User: The target is RNA polymerase subunit sigma from Paenibacillus.

Target sequence: MENELQVLMNNYNCVENTFIHKLSEESFFDFPSFWDYYNSVRVVIKETIDKPLDREISRAISFTHAKILEHIIWEYSDNNLGQIKNFPFDKLHLIIERLSFLVDGYFQGYLIDESNFDEELQNPLFNENV

Starting nanobody, numbered sequentially along the chain: QVQLVESGGGLVQPGGSLRLSCAASGIDLSHTNVGWYRQAPGKQRELVARSISREFIKYADSVKGRFTISRDNDKSTVYLQMNSLKPEDTAVYYCNIKTIYVDAPDKINSWGQGTQVTVSS

Here is the predicted structure of the unmutated complex.
């Protein structure tokens, strides 16, 4: 969990090479770092599922989620459409679905089995059922 | 043990409507992925609609705008409203209900026996 918690905190702090840094500072939607973030938060949830909510982890998850949504909303603004490179317009609803369950799963204490999600957006850790 | 019983199939003219029901005994639907699949003669079973929540629903492209999946958790029933039916919709329709949580103690992945839908004049 220590490494995964650090990935979460680095995204929250917009550290270089994170998904959030690439999204906000480099204007690029990087799927490998998105999945690194997503899967790290899944580990944090799994390791804390039976524990009281931690204020610092709660803040990091909530504000990182909000930052992602802000960039999505901004991308659909008339003045900013198309500024983010590699932006997944055709898969956006699948990304939002996963993120919504991720955040709710942290606060409610659950994880969704990745096999329940649409195969058009496949988590590389659970791809090919390996 | 979960048992699924589909109903509401039948013969209907093109442009008509049907509402399929899947009665699921012994399960709280609020923690399940519910879906409808169909299989026409000589074809592979294909996804029609699946739903984890009211906000996150996937439809096959061929049925978007015509079919609506829903559920009533109090009645433990899953529905498929089928409007503007076409001959190409003719198939046996199956409901599927499975647990969504990692490490759920009562894993469920259950299928009904199917209900025939036939669209012809």
């Amino acid at each position: 969990m220590e490494n995964e918690l650090q990935v979460l905190m680095n995204n929250y702090n917009c550290v270089e090479n994170t998904f959030i840094h690439k999204l906000s500072e480099e204007s690029f939607f990087d799927f490998p770092s998105f999945w690194d973030y997503y899967n790290s938060v899944r580990v944090v949830i799994k390791e804390t599922i039976d524990k009281p909510l931690d204020r610092e982890i709660s803040r990091a998850i909530s504000f990182t989620h909000a930052k992602i949504l802000e960039h999505i909303i901004w991308e659909y603004s008339d003045n900013n459409l198309g500024q983010i490179k590699n932006f997944p317009f055709d898969k956006l609803h699948l990304i939002i679905e996963r993120l919504s369950f991720l955040v709710d799963g942290y606060f409610q204490g659950y994880l969704i089995d990745e096999s329940n999600f649409d195969e058009e957006l496949q988590n590389p850790l659970f791809n090919e059922n390996v | 043990q979960v048992q699924l019983v589909e109903s509401g199939g039948g013969l209907v003219q093109p442009g008509g409507s049907l509402r399929l029901s899947c009665a699921a005994s012994g399960i709280d639907l609020s923690h399940t992925n519910v879906g409808w699949y169909r299989q026409a003669p000589g074809k592979q079973r294909e996804l029609v609609a699946r739903s984890i929540s009211r906000e996150f629903i996937k439809y096959a492209d061929s049925v978007k705008g015509r079919f609506t999946i829903s559920r009533d958790n109090d009645k433990s029933t899953v529905y498929l409203q089928m409007n503007s039916l076409k001959p190409e919709d003719t198939a046996v329709y199956y409901c599927n209900i499975k647990t969504i949580y990692v490490d759920a103690p009562d894993k469920i992945n259950s299928w009904g026996q199917g209900t025939q839908v036939t669209v012809s004049s």

Advisor: All structures and binding changes discussed here are computed predictions, not laboratory measurements.

User: What does K98->R + I100->V do in the binder's CDR3 loop?

Advisor: Predicted binding is about unchanged, so the starting design remains the current lead. R98, like the lysine, only grazes target N116. V100 keeps the isoleucine's packing against target I112 and N116 and its backbone hydrogen bonds, suggesting that a smaller branched hydrophobe can do the same job.

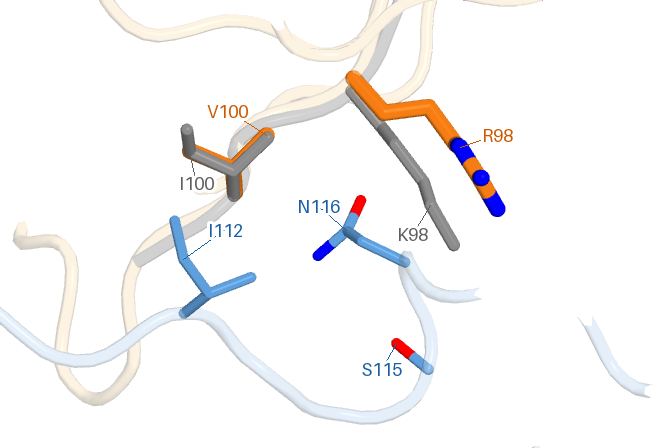
Binder edits K98->R + I100->V near target I112, S115 and N116, with old side chains gray, new ones orange and target residues blue. Only one of the repeated predictions is pictured each time, with dashes for its possible hydrogen bonds; the description keeps to bonds found in a majority of the models.

User: What about R50->Y in CDR2 + I100->N?

Advisor: The pair is predicted to destabilize the complex, and the model cannot place the binder reliably. R50 only brushes the target, whereas I100 rests on target I112. Polar asparagine may suit that hydrophobic neighbor poorly, though the two edits are not separated.

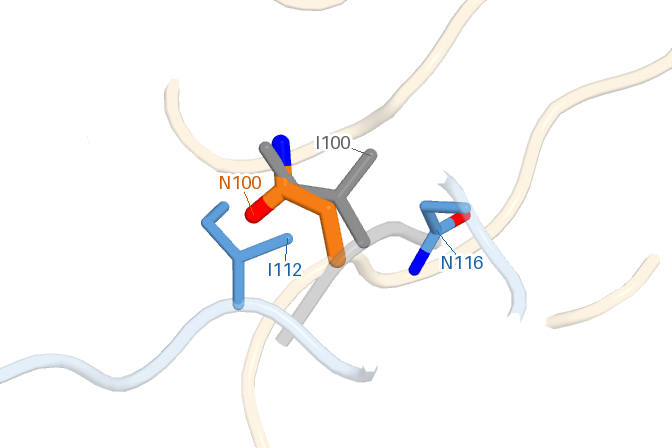
Binder edit I100->N beside target I112 and N116.

User: How does Y101->P in CDR3 fare?

Advisor: It is less likely to bind, by the model, with no dependable pose. Binder Y101 lies against target Y110 and I112, between residues that hydrogen-bond to the target's backbone. Proline probably sacrifices packing and may bend this stretch out of register.

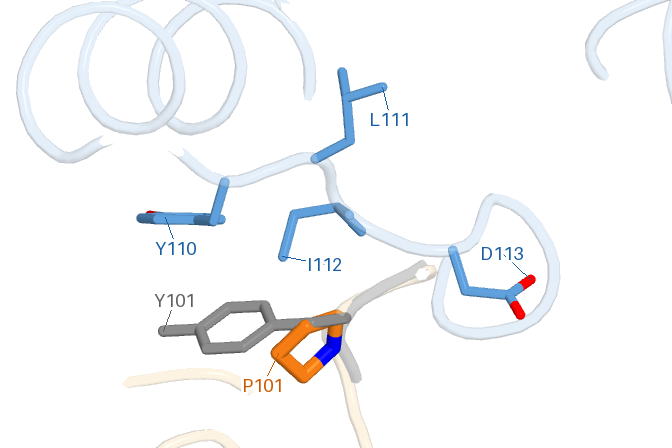
Binder edit Y101->P with target Y110, L111, I112 and D113.

User: And I52->L in CDR2?

Advisor: This is computed to be neutral and is not kept. Both isomers pack against target F101 and F117, with leucine touching E97 in place of N116. The aromatic patch seems to accept either hydrophobic shape.

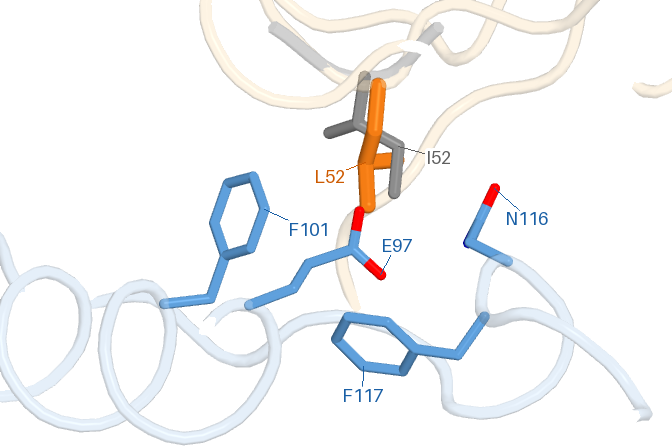
Binder edit I52->L among target E97, F101, N116 and F117.

User: The next round is N33->D in CDR1 + K58->I in CDR2. What happens?

Advisor: It is computed to be strongly unfavorable, leaving the binding geometry uncertain. In the current lead, N33 hydrogen-bonds to target N116, and K58 forms salt bridges with target D118 and E120. Removing a positive charge while adding a negative one plausibly works against this acidic surface.

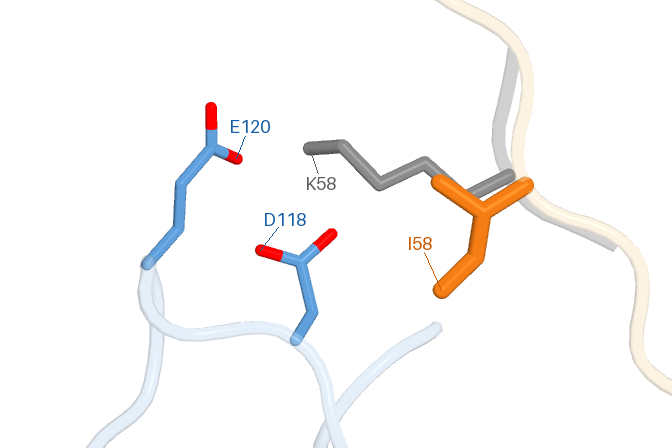
Binder edit K58->I, overlaid on the earlier design's pose, near target D118 and E120.

User: What comes of I100->R + V102->I?

Advisor: The model makes this variant less likely to bind and finds no convincing placement. Arginine puts a long, charged side chain where I100 meets target I112. Isoleucine adds bulk where V102 fits against target L111 and D113. Either could disturb the backbone pairing there.

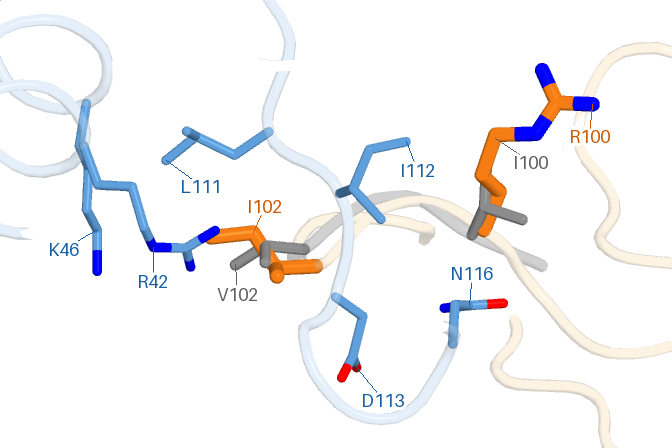
Binder edits I100->R + V102->I with target L111, I112, D113 and N116.

User: And Y101->T + V102->Y?

Advisor: Together they are predicted to destabilize the complex. There is no trustworthy pose to inspect, but threonine offers less surface to target Y110 and I112, and tyrosine may be too large for valine's place beside target L111.

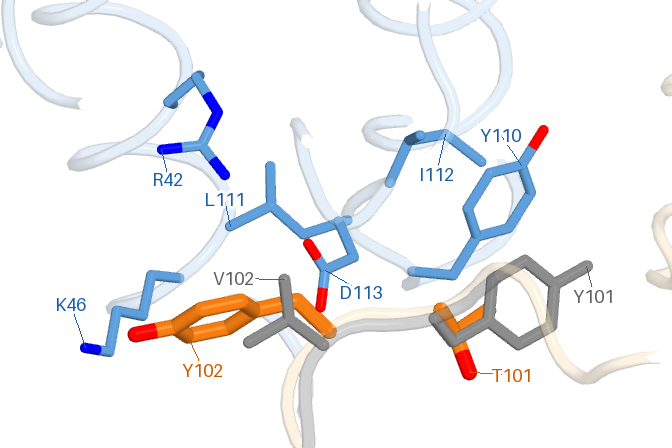
Binder edits Y101->T + V102->Y near target Y110, L111, I112 and D113.

User: What about F56->M in CDR2 + I100->Y?

Advisor: The computed effect is unfavorable, and the new contacts are unresolved. Binder F56 sits against target I96, E97 and S100, where flexible methionine might pack less well than a ring. Tyrosine could also crowd the site by target I112. The starting design is still the current lead.

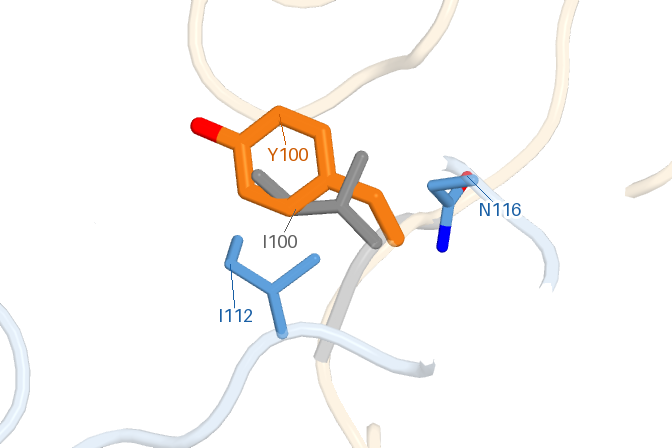
Binder edit I100->Y beside target I112 and N116.

User: How does I52->L + Y101->L turn out?

Advisor: It is predicted to stabilize the complex and becomes the current lead. L52 covers target F101, N116 and F117 as isoleucine does. Binder L101 keeps target Y110 but leaves I112, and binder I100 loses its hydrogen bond to target N116. Since I52->L alone is neutral, the gain probably involves Y101->L, alone or in combination, but the contacts do not explain it.

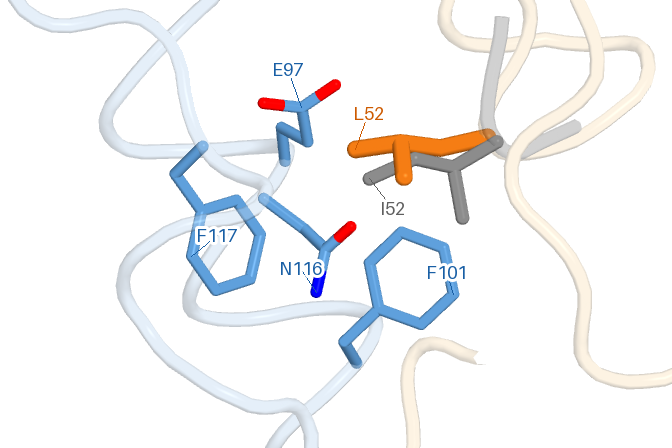
Binder edit I52->L with target E97, F101, N116 and F117.

User: On that design, what does H31->M in CDR1 + F56->R do?

Advisor: Binding becomes less likely, by the model, so neither edit stays. M31 touches target Y110 just as histidine does. R56 gains a salt bridge to target E97 but gives up the ring's packing against target S100 and F101. The charge pair may not repay that lost packing, although M31 could also contribute.

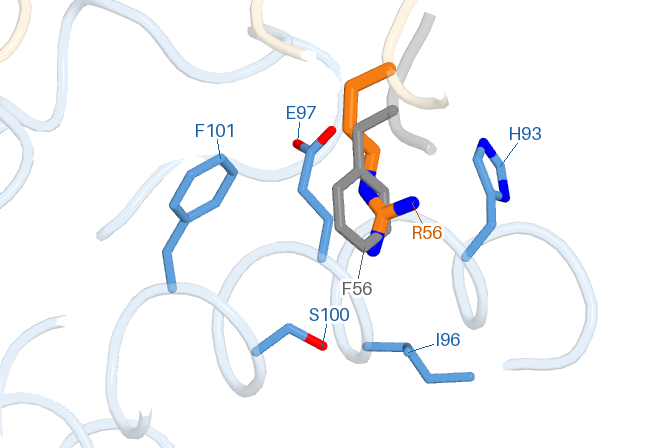
Binder edit F56->R near target H93, I96, E97, S100 and F101.

User: And F56->I + V102->K?

Advisor: This pair is predicted to destabilize the complex greatly, with no reliable arrangement of the partners. Isoleucine removes the ring lying against target E97, S100 and F101. Lysine might seem a match for target D113, but its length and charge may fit badly where compact V102 meets target L111.

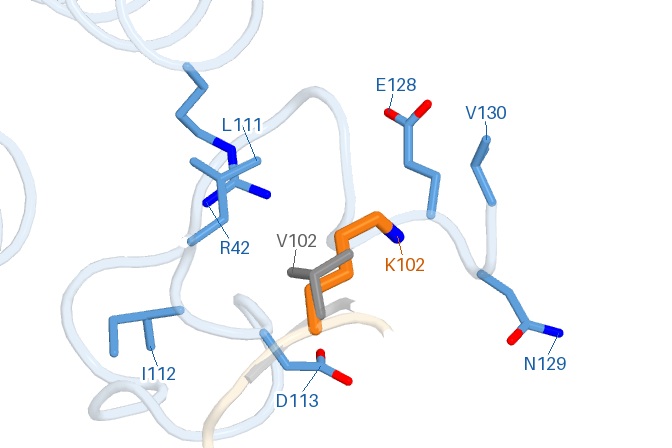
Binder edit V102->K with target R42, L111, I112 and D113.

User: What does N33->R do?

Advisor: It is computed to be strongly favorable and joins the current lead. Binder N33 by now only skims target N116, whereas arginine hydrogen-bonds to that residue's backbone. Elsewhere, binder R50 gains a salt bridge with target E119, and binder K98 a hydrogen bond to target N116. Arginine's reach and positive charge seem to help seat the binder against this acidic region.

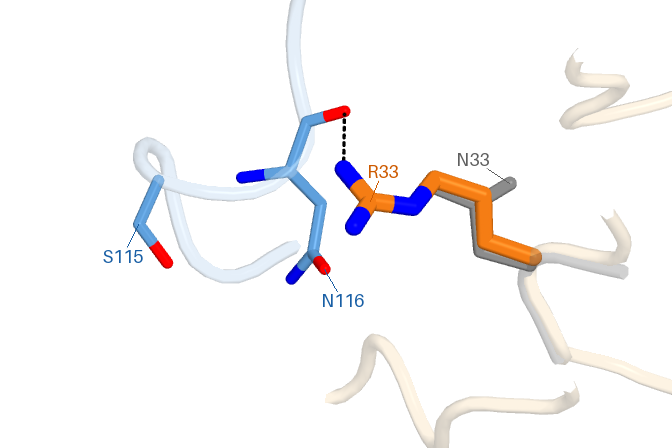
Binder edit N33->R beside target S115 and N116.

User: How about K58->R + V102->T?

Advisor: The model rates it less likely to bind, and it is dropped. R58 keeps the salt bridge to target D118 and adds one to E119, while T102 preserves valine's packing and backbone bond. These contacts do not account for the decline, though placing a hydroxyl against target L111 might carry a cost.

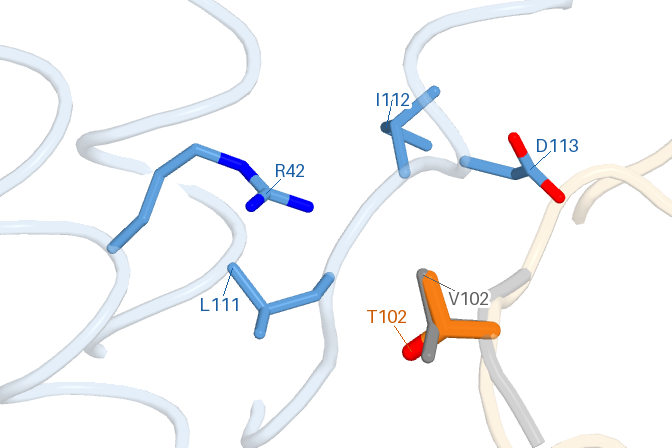
Binder edit V102->T near target R42, L111, I112 and D113.

User: What follows from R50->Y + V102->N?

Advisor: The complex is predicted to be destabilized, so the current lead stands. Tyrosine forfeits R50's salt bridge with target E119 and makes only glancing contact. N102 retains the backbone bond to target L111 but stops packing against D113. A new salt bridge from binder K107 to target D113 apparently does not compensate.

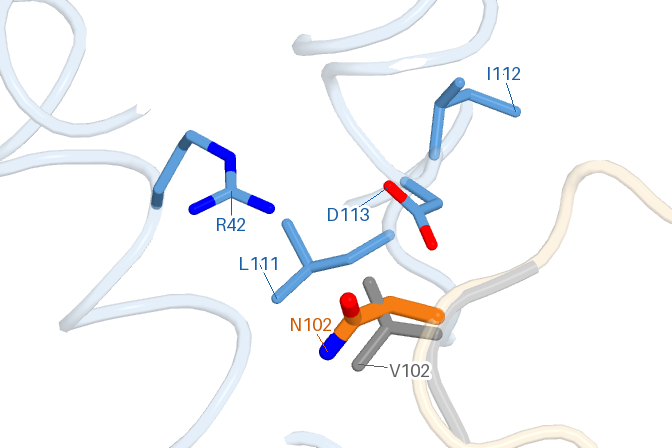
Binder edit V102->N with target R42, L111, I112 and D113.

User: And K98->R by itself?

Advisor: Computed binding stays about level, and lysine is retained. Either side chain hydrogen-bonds to target N116, so these long, positive donors look interchangeable here.

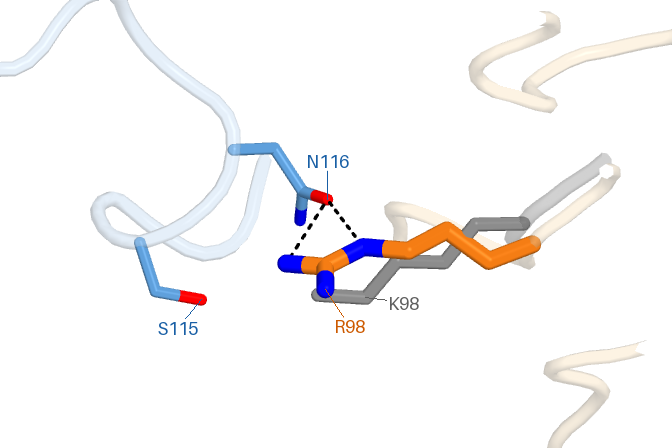
Binder edit K98->R beside target S115 and N116.

User: What happens with I57->P in CDR2 + I100->V?

Advisor: The pair is more likely to bind, by the model, and both edits enter the current lead. Position 57 makes no lasting target contact before or after, and V100 repeats the isoleucine's interactions. However, binder S53 now hydrogen-bonds to target E97 and packs against E97 and F101, while binder F56 leaves target S100. Proline may reshape or stiffen CDR2, but no round tests it alone.

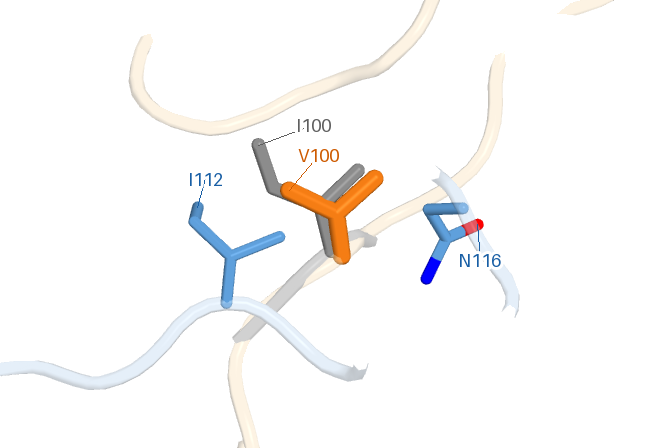
Binder edit I100->V near target I112 and N116.

User: What about L52->P?

Advisor: It is computed to be highly unfavorable and is discarded. Leucine's packing against target F101 and F117 disappears, and neighboring S53 loses its hold on target E97. Binder K58 also trades target E120 for E119. Proline probably both uncovers the aromatic patch and distorts the loop.

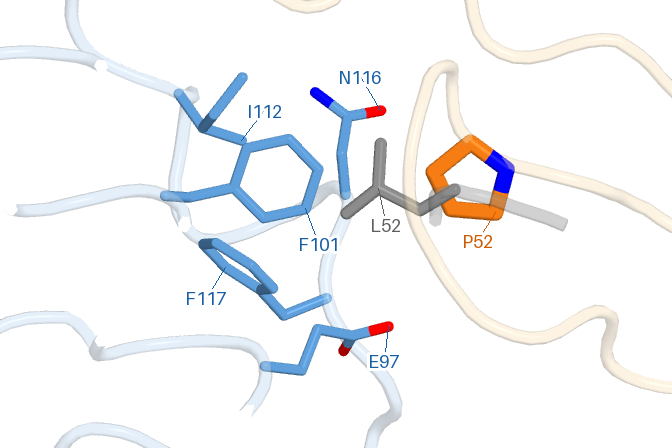
Binder edit L52->P among target E97, F101, I112, N116 and F117.

User: Which design is best overall, and what does this target want from a binder?

Advisor: The best carries N33->R + I52->L + I57->P + I100->V + Y101->L, and by the model it is far more likely to bind than the start, with a confidently predicted interface.

Final sequence: QVQLVESGGGLVQPGGSLRLSCAASGIDLSHTRVGWYRQAPGKQRELVARSLSREFPKYADSVKGRFTISRDNDKSTVYLQMNSLKPEDTAVYYCNIKTVLVDAPDKINSWGQGTQVTVSS

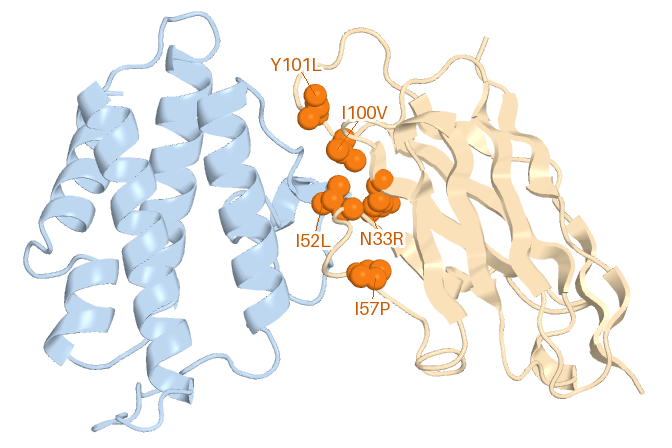
The whole final complex, with the target pale blue, the binder pale orange and side chains that differ from the start as orange spheres.

The predictions favor long, positive side chains facing the target stretch from N116 to E120. Binder R33, the clearest single gain, bonds to the backbone of target N116. Lysine or arginine at binder position 98 also reaches N116, while binder R50 pairs with target E119 and binder K58 with target D118 and E120.

In CDR2, they favor leucine or isoleucine at 52 over target F101 and F117, with S53 bonding to target E97. Binder F56, against target H93, I96 and E97, seems worth keeping, although its replacements all come with another edit. Proline is accepted at 57, which has no steady contact with the target.

In CDR3, they favor compact hydrophobes that preserve backbone pairing with target L111 and D113: valine or isoleucine at 100 and valine at 102. Between them, binder L101 joins H31 against target Y110.

The predictions argue against proline at binder positions 52 and 101. With less certainty, because the evidence comes from paired edits, they also discourage polar, charged or bulkier residues at 100 and 102, and making the binder more negative opposite the target's acidic loop.